User: The target is a DUF967 domain protein from Dikarya.

Target sequence: MSSATFKPVAKSPTDLDEILRIEESLVVPHFTTSDAFDLGLLLQTRLADASKPALISIVAPSGLAAPLSPTRTLFQCSARAGVSPDNEVWVARKAQTVFRFGVSSWYMGQKLKGDEKLFAAKFGLSPTDASKYAIHGGAVPVRVKGVEAPVAVVIVSGLSQDEDNGVVVEVLQEWIKTA

Starting minibinder: SKKKKELAEQLLEIAEKWNDMTISEQYAAKDKADKILEEAIPENPDVKDAAEEILRNNPIDVEKLKEVIEILSQ

This is the structural model for those sequences.
Amino acid sequence: MSSATFKPVAKSPTDLDEILRIEESLVVPHFTTSDAFDLGLLLQTRLADASKPALISIVAPSGLAAPLSPTRTLFQCSARAGVSPDNEVWVARKAQTVFRFGVSSWYMGQKLKGDEKLFAAKFGLSPTDASKYAIHGGAVPVRVKGVEAPVAVVIVSGLSQDEDNGVVVEVLQEWIKTA
Amino acid sequence: SKKKKELAEQLLEIAEKWNDMTISEQYAAKDKADKILEEAIPENPDVKDAAEEILRNNPIDVEKLKEVIEILSQ
């Protein structure tokens, strides 16, 4: 599926302790709107040569001053032309999982072995409420040192869920090391 | 038979591509696989238990699907 020029995304870990350890290491000293823009551009560059279009989104929870939407978009772009409306749906659903549970949508999927019925039952969700979430990889929390809850979520939708998760982790790790 | 092998080939394509599919592609592939499995069961009772397990679940258990493919391929 990837083109010959696209660097493959490393397989995401499946061991829950390893996944969580990685996510807990994704802590930055600050995360401003400028940081989100810079990170979003790194993702766009990384995904520009992918065989499939991907939607990149970075969102934060809305504050009291933004009552029209539960989240505030800090960055969004398609890496290539041709993203579908489905990608926007998956972005929103993956983000909701991270905001509610504090872990990546990949972690939740691995914990539940992708079983969406078990997810709904375990958390007491009606079918309507369960459809607001996704337990598919591609949404990863951003944490700031000293802040208990994630301050933002970085989301990719358009590749396989393993690749969607892996590329976000890869780019965020590299950005942290060089920022 | 040729029908049995044709069903196996269609399932194999899904199994081989599954982990590289997008989420939306996986949902479509699951619908397709379910129809193939439902068609296979009456003529191939050997696959019934494995096929019914796959039909009950989402996502597809690729290893269980390979068991069905192997039976259909003889």

Every structure and every effect on binding discussed here is computed, not measured. What happens when the binder takes I23S and E43K?

Advisor: The pair is predicted to impair binding, so the starting binder remains the working design. Its Ile23, in helix 2, rests against the target's Trp90 and His136, while its loop residue Glu43 has no lasting contact. The mutant cannot be placed reliably. Serine may be too small to cover those rings, but the swaps are not separated.

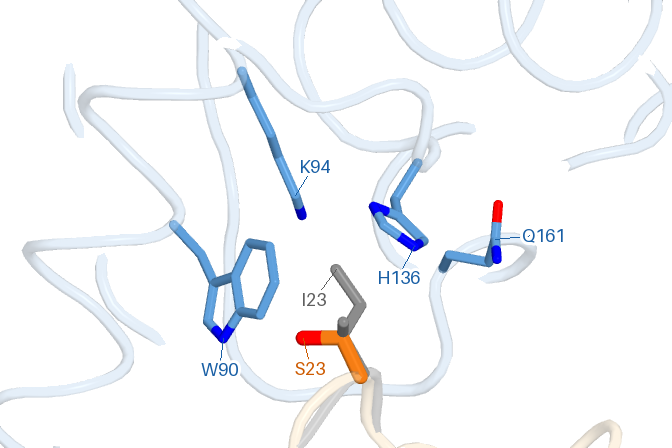
I23S laid onto the earlier pose near the target's Trp90 and His136, with the old side chain gray, the new one orange and target residues blue. Dashes in these pictures mark polar contacts in a single prediction; the text goes by what most predictions agree on, which may be fewer bonds.

User: What about T22N?

Advisor: The modelled interface improves, and this becomes the working design. Thr22, in the loop before helix 2, leans on the target's Lys52. Asn22 instead hydrogen-bonds to the backbone of the target's Gly158, which its longer amide side chain probably reaches more easily.

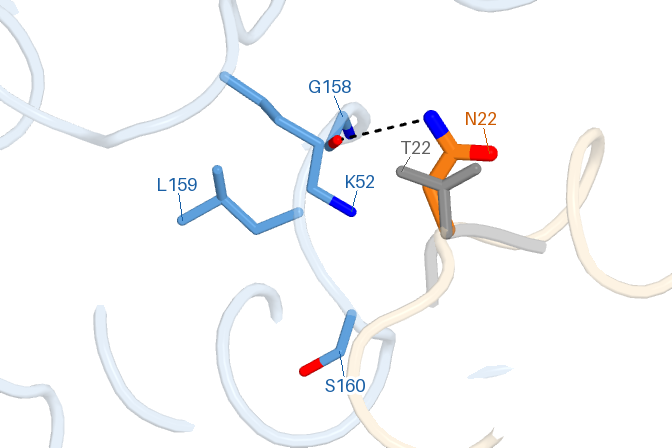
T22N with the target's Lys52, Gly158 and Leu159.

User: And Y27Q?

Advisor: It is predicted to impair binding and is dropped. In helix 2, Tyr27 lies against the target's Trp90 and hydrogen-bonds to its Glu116. Glutamine keeps only the Trp90 contact, and the binder's Ser24 also loses its hydrogen bond to the target's Asp86.

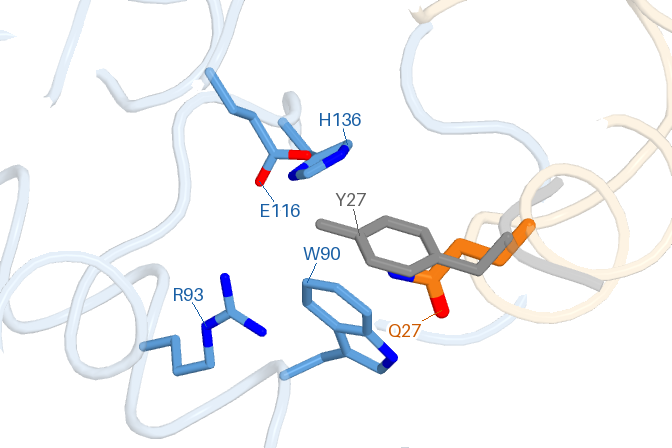
Y27Q with the target's Trp90 and Glu116.

User: How does I23D fare?

Advisor: The modelled interface deteriorates sharply, so Ile23 stays. A charged group replaces the hydrophobic contact with the target's Trp90 and His136, and no dependable pose emerges. In this setting, aspartate may not find partners that repay the cost of shedding water.

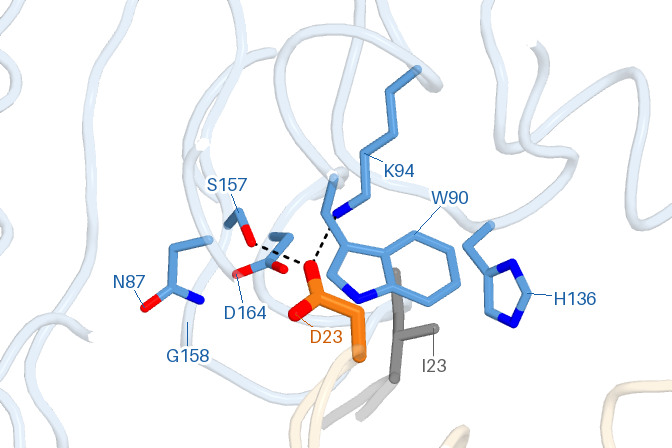
I23D with the target's Trp90, Lys94 and His136.

User: What does Y27F do?

Advisor: This swap is predicted to impair binding and is not kept. Phenylalanine still meets the target's Trp90 but lacks the hydroxyl that bonds to its Glu116. Glutamine loses that bond too, which suggests it matters in this pose.

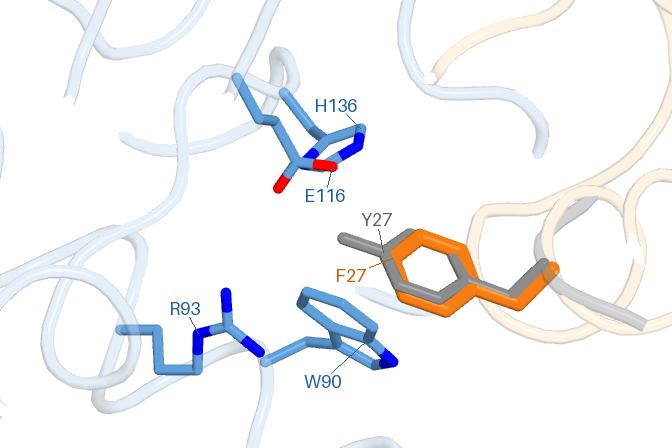
Y27F beside the target's Trp90 and Glu116.

User: Suppose I23D, Y27Q and I41A go in together?

Advisor: The modelled interface improves, and all three enter the working design. The binder shifts on the target. Asp23 retains contact with the target's Trp90 and His136, forms a salt bridge with Lys94 and hydrogen-bonds to His136 and Ser157, despite the like charge of nearby Asp164. The binder's Gln27 only grazes Trp90 and Glu116, and its loop position 41 has no stable contact before or after.

Elsewhere, the binder's Gln26 gains a hydrogen bond to the target's Gln161, Arg56 settles against the target's Asp115, and Asn58 makes a backbone hydrogen bond with the target's Gln110. The binder gives up its Asn22 bond to Gly158, its Ser24 bond to Asp86 and its Pro59 contact with Gly114. I23D and Y27Q each fare worse alone, so their value seems to depend on context, and no single swap can take the credit.

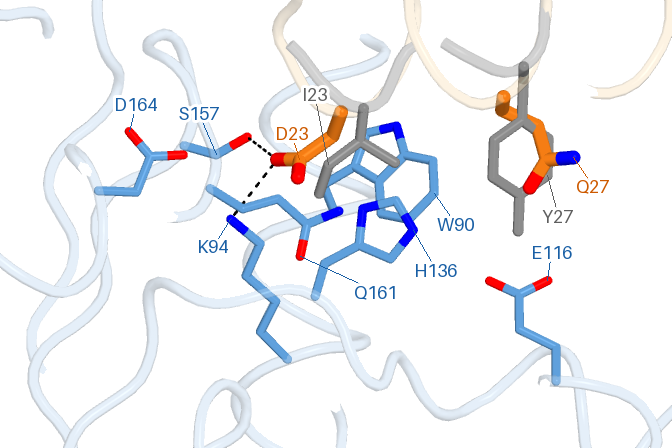
I23D and Y27Q with the target's Trp90, Lys94, Glu116, His136 and Ser157.

User: What is the effect of E25R?

Advisor: It is predicted to impair binding severely, and Glu25 is retained. That helix 2 residue forms a salt bridge with the target's Lys52, whereas the mutant has no trustworthy pose. Reversing the charge plausibly turns attraction into repulsion.

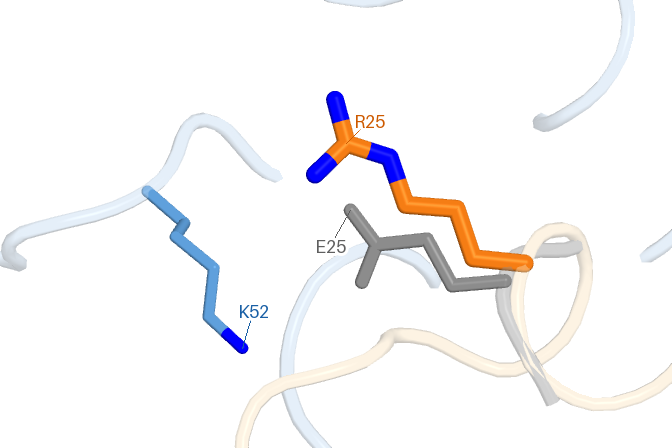
E25R with the target's Lys52.

User: How about M21I with N58H?

Advisor: The modelled interface deteriorates greatly, and neither is kept. Both are binder loop positions. Residue 21 brushes the target's Lys52 and Leu159 through Gln161 either way. His58 still touches the target's Trp106, but trades the Gln110 bond for contact with Gln161 and a backbone-to-backbone hydrogen bond with Lys113. The binder's Asp23 also lets go of the target's His136, a possible cost that cannot be pinned on either swap.

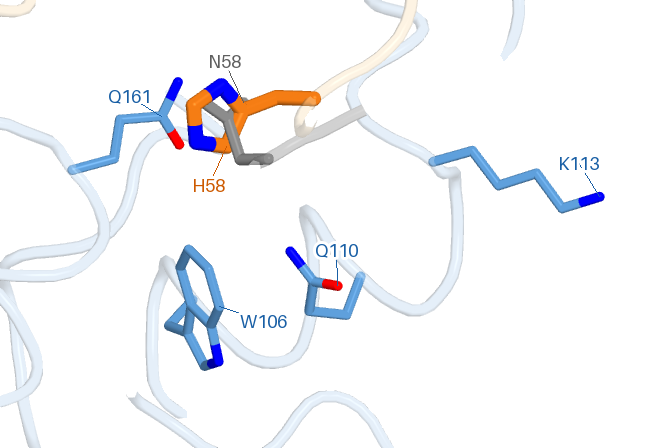
N58H with the target's Trp106, Gln110, Lys113 and Gln161.

User: And I54M with I71L?

Advisor: Together they are predicted to improve binding, and both join the working design. The positions lie in binder helices 3 and 4, and neither holds a contact with the target before or after. The contacts do not explain the gain, though a change in the binder's own packing might.

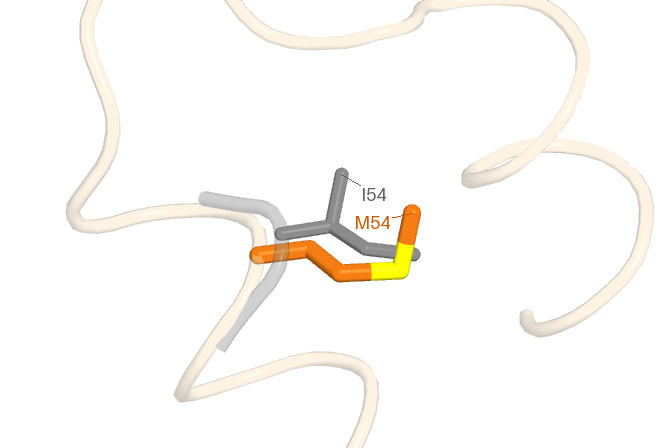
I54M, with no target residue close enough to draw.

User: What comes of N19L, R56N and N58L?

Advisor: The modelled interface deteriorates markedly, and all three are discarded. Position 19, in helix 1, skims the target's Ser160 with either residue. In the binder's loop, Arg56 lies against the target's Gly114 and Asp115 and forms a salt bridge with the latter, while Asn56 hardly reaches Lys113 and Asp115. Leu58 gives up the target's Trp106 and Gln110 and only brushes Lys113. The loosening of this loop is a likely cause.

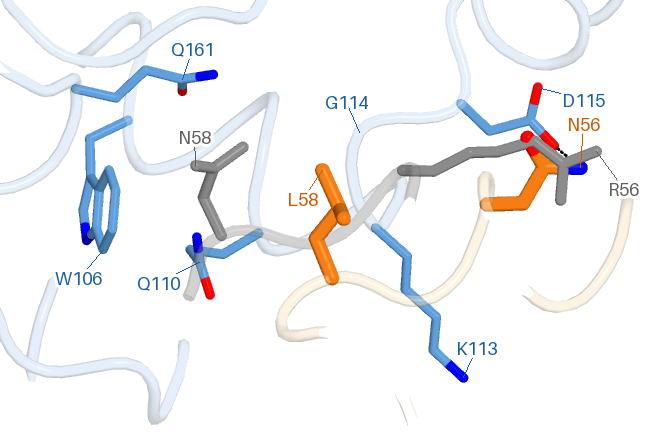
R56N and N58L with the target's Trp106, Gln110, Lys113, Gly114 and Asp115.

User: What about D20F, D23E and Q26E?

Advisor: The combination is predicted to impair binding and is set aside. Phe20, in helix 1, preserves the backbone hydrogen bond to the target's Lys52. The longer Glu23 keeps its links to the target's Lys94 and Ser157 but loses the hydrogen bond to His136. Glu26 still bonds to the target's Gln161 and now packs against it, while the binder's Gln27 slips off Trp90. Each swap's share is unclear.

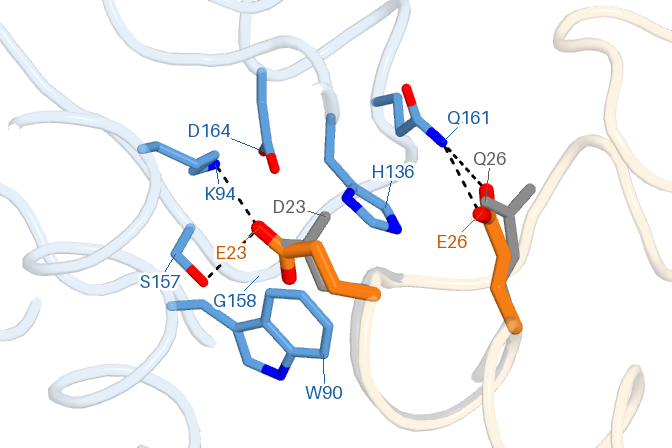
D23E and Q26E with the target's Lys94, His136, Ser157 and Gln161.

User: And Q26E alone?

Advisor: The modelled interface deteriorates, so Gln26 stays. The hydrogen bond from this helix 2 position to the target's Gln161 survives, but the binder's Asp23 loses both its packing and its hydrogen bond with the target's His136. Another negative charge a helical turn away may unsettle Asp23.

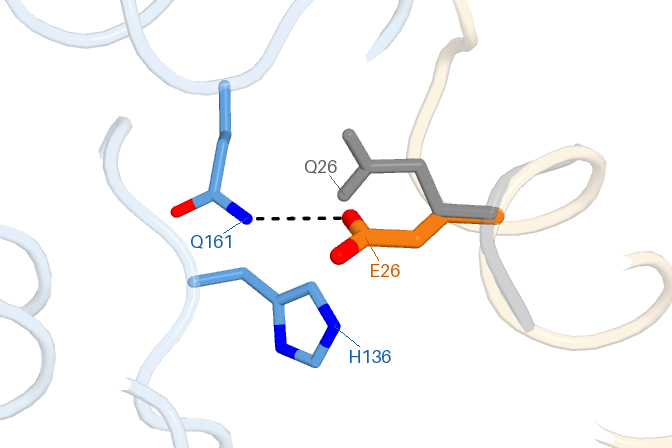
Q26E with the target's His136 and Gln161.

User: What does N57S do?

Advisor: It is predicted to improve binding and is carried into the working design. Either residue at this loop position only grazes the target's Lys113, but the binder's Asn22 regains its hydrogen bond to the target's Gly158 backbone. The effect appears indirect, perhaps through how the loop seats the binder.

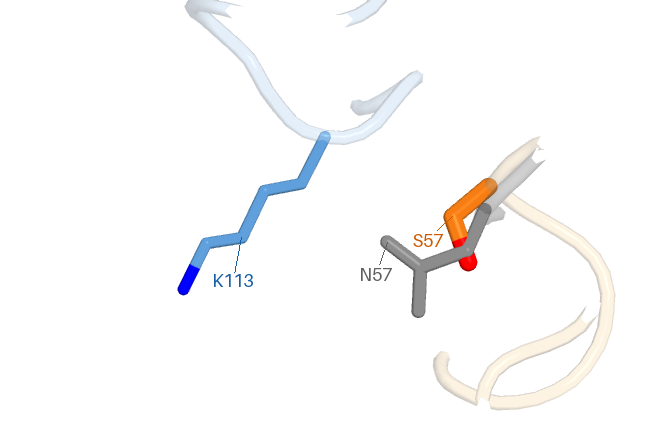
N57S beside the target's Lys113.

User: How does R56N fare by itself?

Advisor: The modelled interface deteriorates substantially, and Arg56 remains. Asparagine still sits against the target's Gly114 and Asp115 but has no charge for the salt bridge. The binder's Asn22 also comes away from the target's Gly158 and Leu159, and its Lys30 loses a salt bridge with the target's Glu116. Arginine seems to steady more than its own neighbourhood.

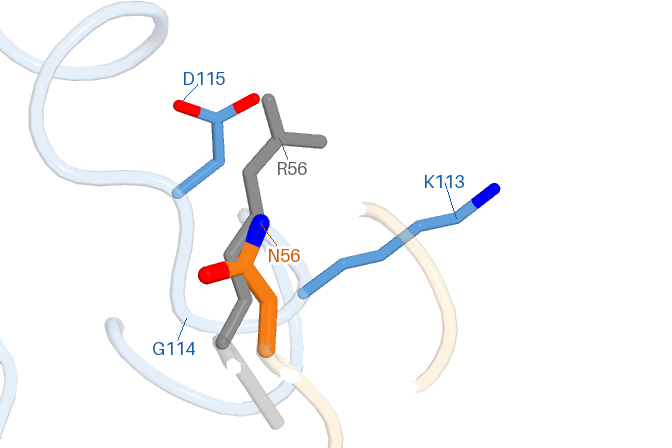
R56N with the target's Gly114 and Asp115.

User: And S24A with R56Y?

Advisor: These are predicted to impair binding strongly, and neither is adopted. In helix 2, Ser24 hydrogen-bonds to the target's Trp90, whereas alanine, lacking a hydroxyl, simply rests on Asp86. Tyr56 touches the target's Asp115 without a salt bridge. The binder's Lys30 gains a hydrogen bond to the target's Gly114 backbone, and its Asp34 a salt bridge with the target's Lys117. These apparently do not offset the losses, which include Asn22's hold on Gly158 and Leu159 and Glu25's bridge to Lys52.

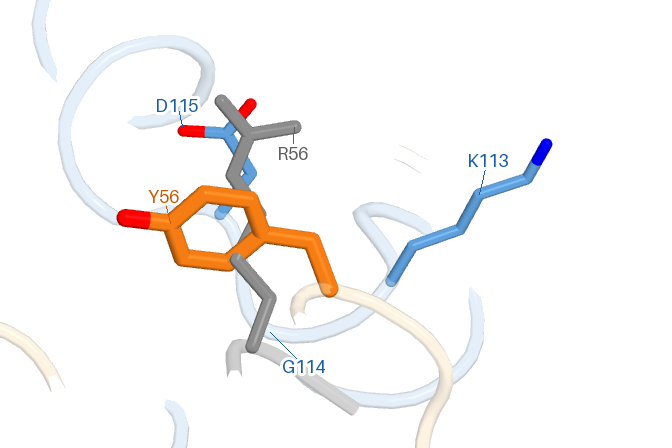
R56Y with the target's Gly114 and Asp115.

User: What happens with N19D and I69V?

Advisor: The modelled interface deteriorates badly, leaving the working design unchanged. Binder position 19 still just skims the target's Ser160, and position 69, in helix 4, has no lasting contact either way. Yet the binder's Asn22 leaves the target's Gly158 and Leu159, and its Asn58 leaves Trp106. The swapped residues' own contacts do not account for this.

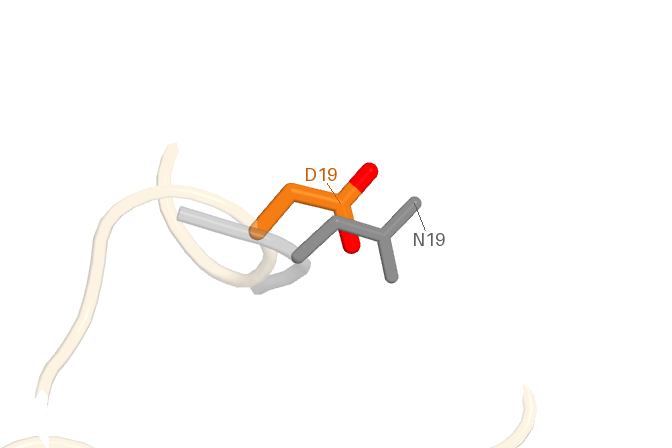
N19D, with no target residue near enough to draw.

User: What about Q27F?

Advisor: This is predicted to impair binding heavily and is not kept. The binder's Gln27 makes only glancing contact with the target's Trp90 and Glu116, and with phenylalanine no reliable pose is found. A rigid ring may not suit the shifted arrangement, although tyrosine serves the earlier one.

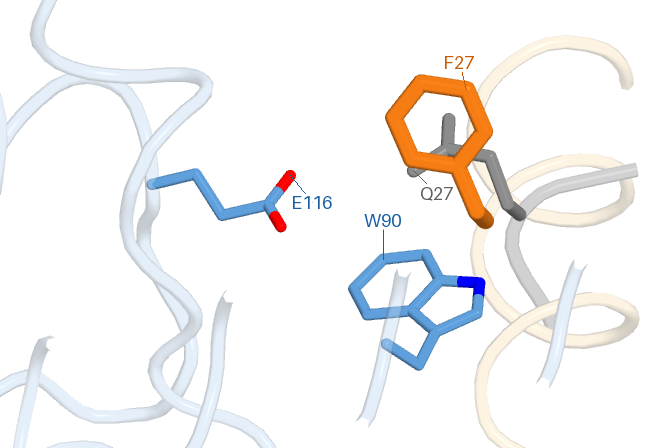
Q27F with the target's Trp90 and Glu116.

User: Which design comes out best overall?

Advisor: It is the working design reached with N57S, which also carries T22N, I23D, Y27Q, I41A, I54M and I71L. It is predicted to bind far better than the starting binder, and its interface is modelled with confidence.

Final sequence: SKKKKELAEQLLEIAEKWNDMNDSEQQAAKDKADKILEEAAPENPDVKDAAEEMLRSNPIDVEKLKEVIELLSQ

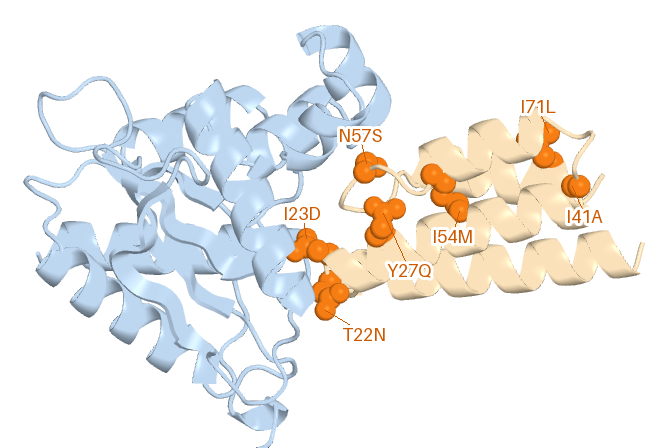
The whole final complex, with the target pale blue, the binder pale orange and side chains that differ from the start as orange spheres.

User: What does this target want from a binder?

Advisor: The predictions favor a largely polar interface, carried by helix 2 and two loops. At its centre, the binder's Asp23 lies against the target's Trp90 and His136 and pairs with Lys94, His136 and Ser157. Aspartate is favored only in the shifted pose that arrives with Gln27 and Ala41.

Around it, the preferred design has an asparagine at 22 for the target's Gly158 backbone, a small hydroxyl at 24 for Trp90, an acid at 25 for Lys52 and a neutral amide at 26 for Gln161. The binder's Asp20 adds a backbone bond with Lys52, and its Lys30 pairs with the target's Glu116. In the later loop, the predictions favor arginine at 56 for the target's Asp115, serine at 57, and keeping Asn58 against the target's Trp106, Gln110 and Gln161.

They disfavor a positive charge at binder position 25, an acid at 26, phenylalanine at 27 and a neutral replacement for Arg56. Swaps at 19, 21, 24 and 58 appear only in combinations that fare worse, so the case against each is less certain. A swap's predicted value can change with the pose, so one that fares poorly alone may still suit a different combination.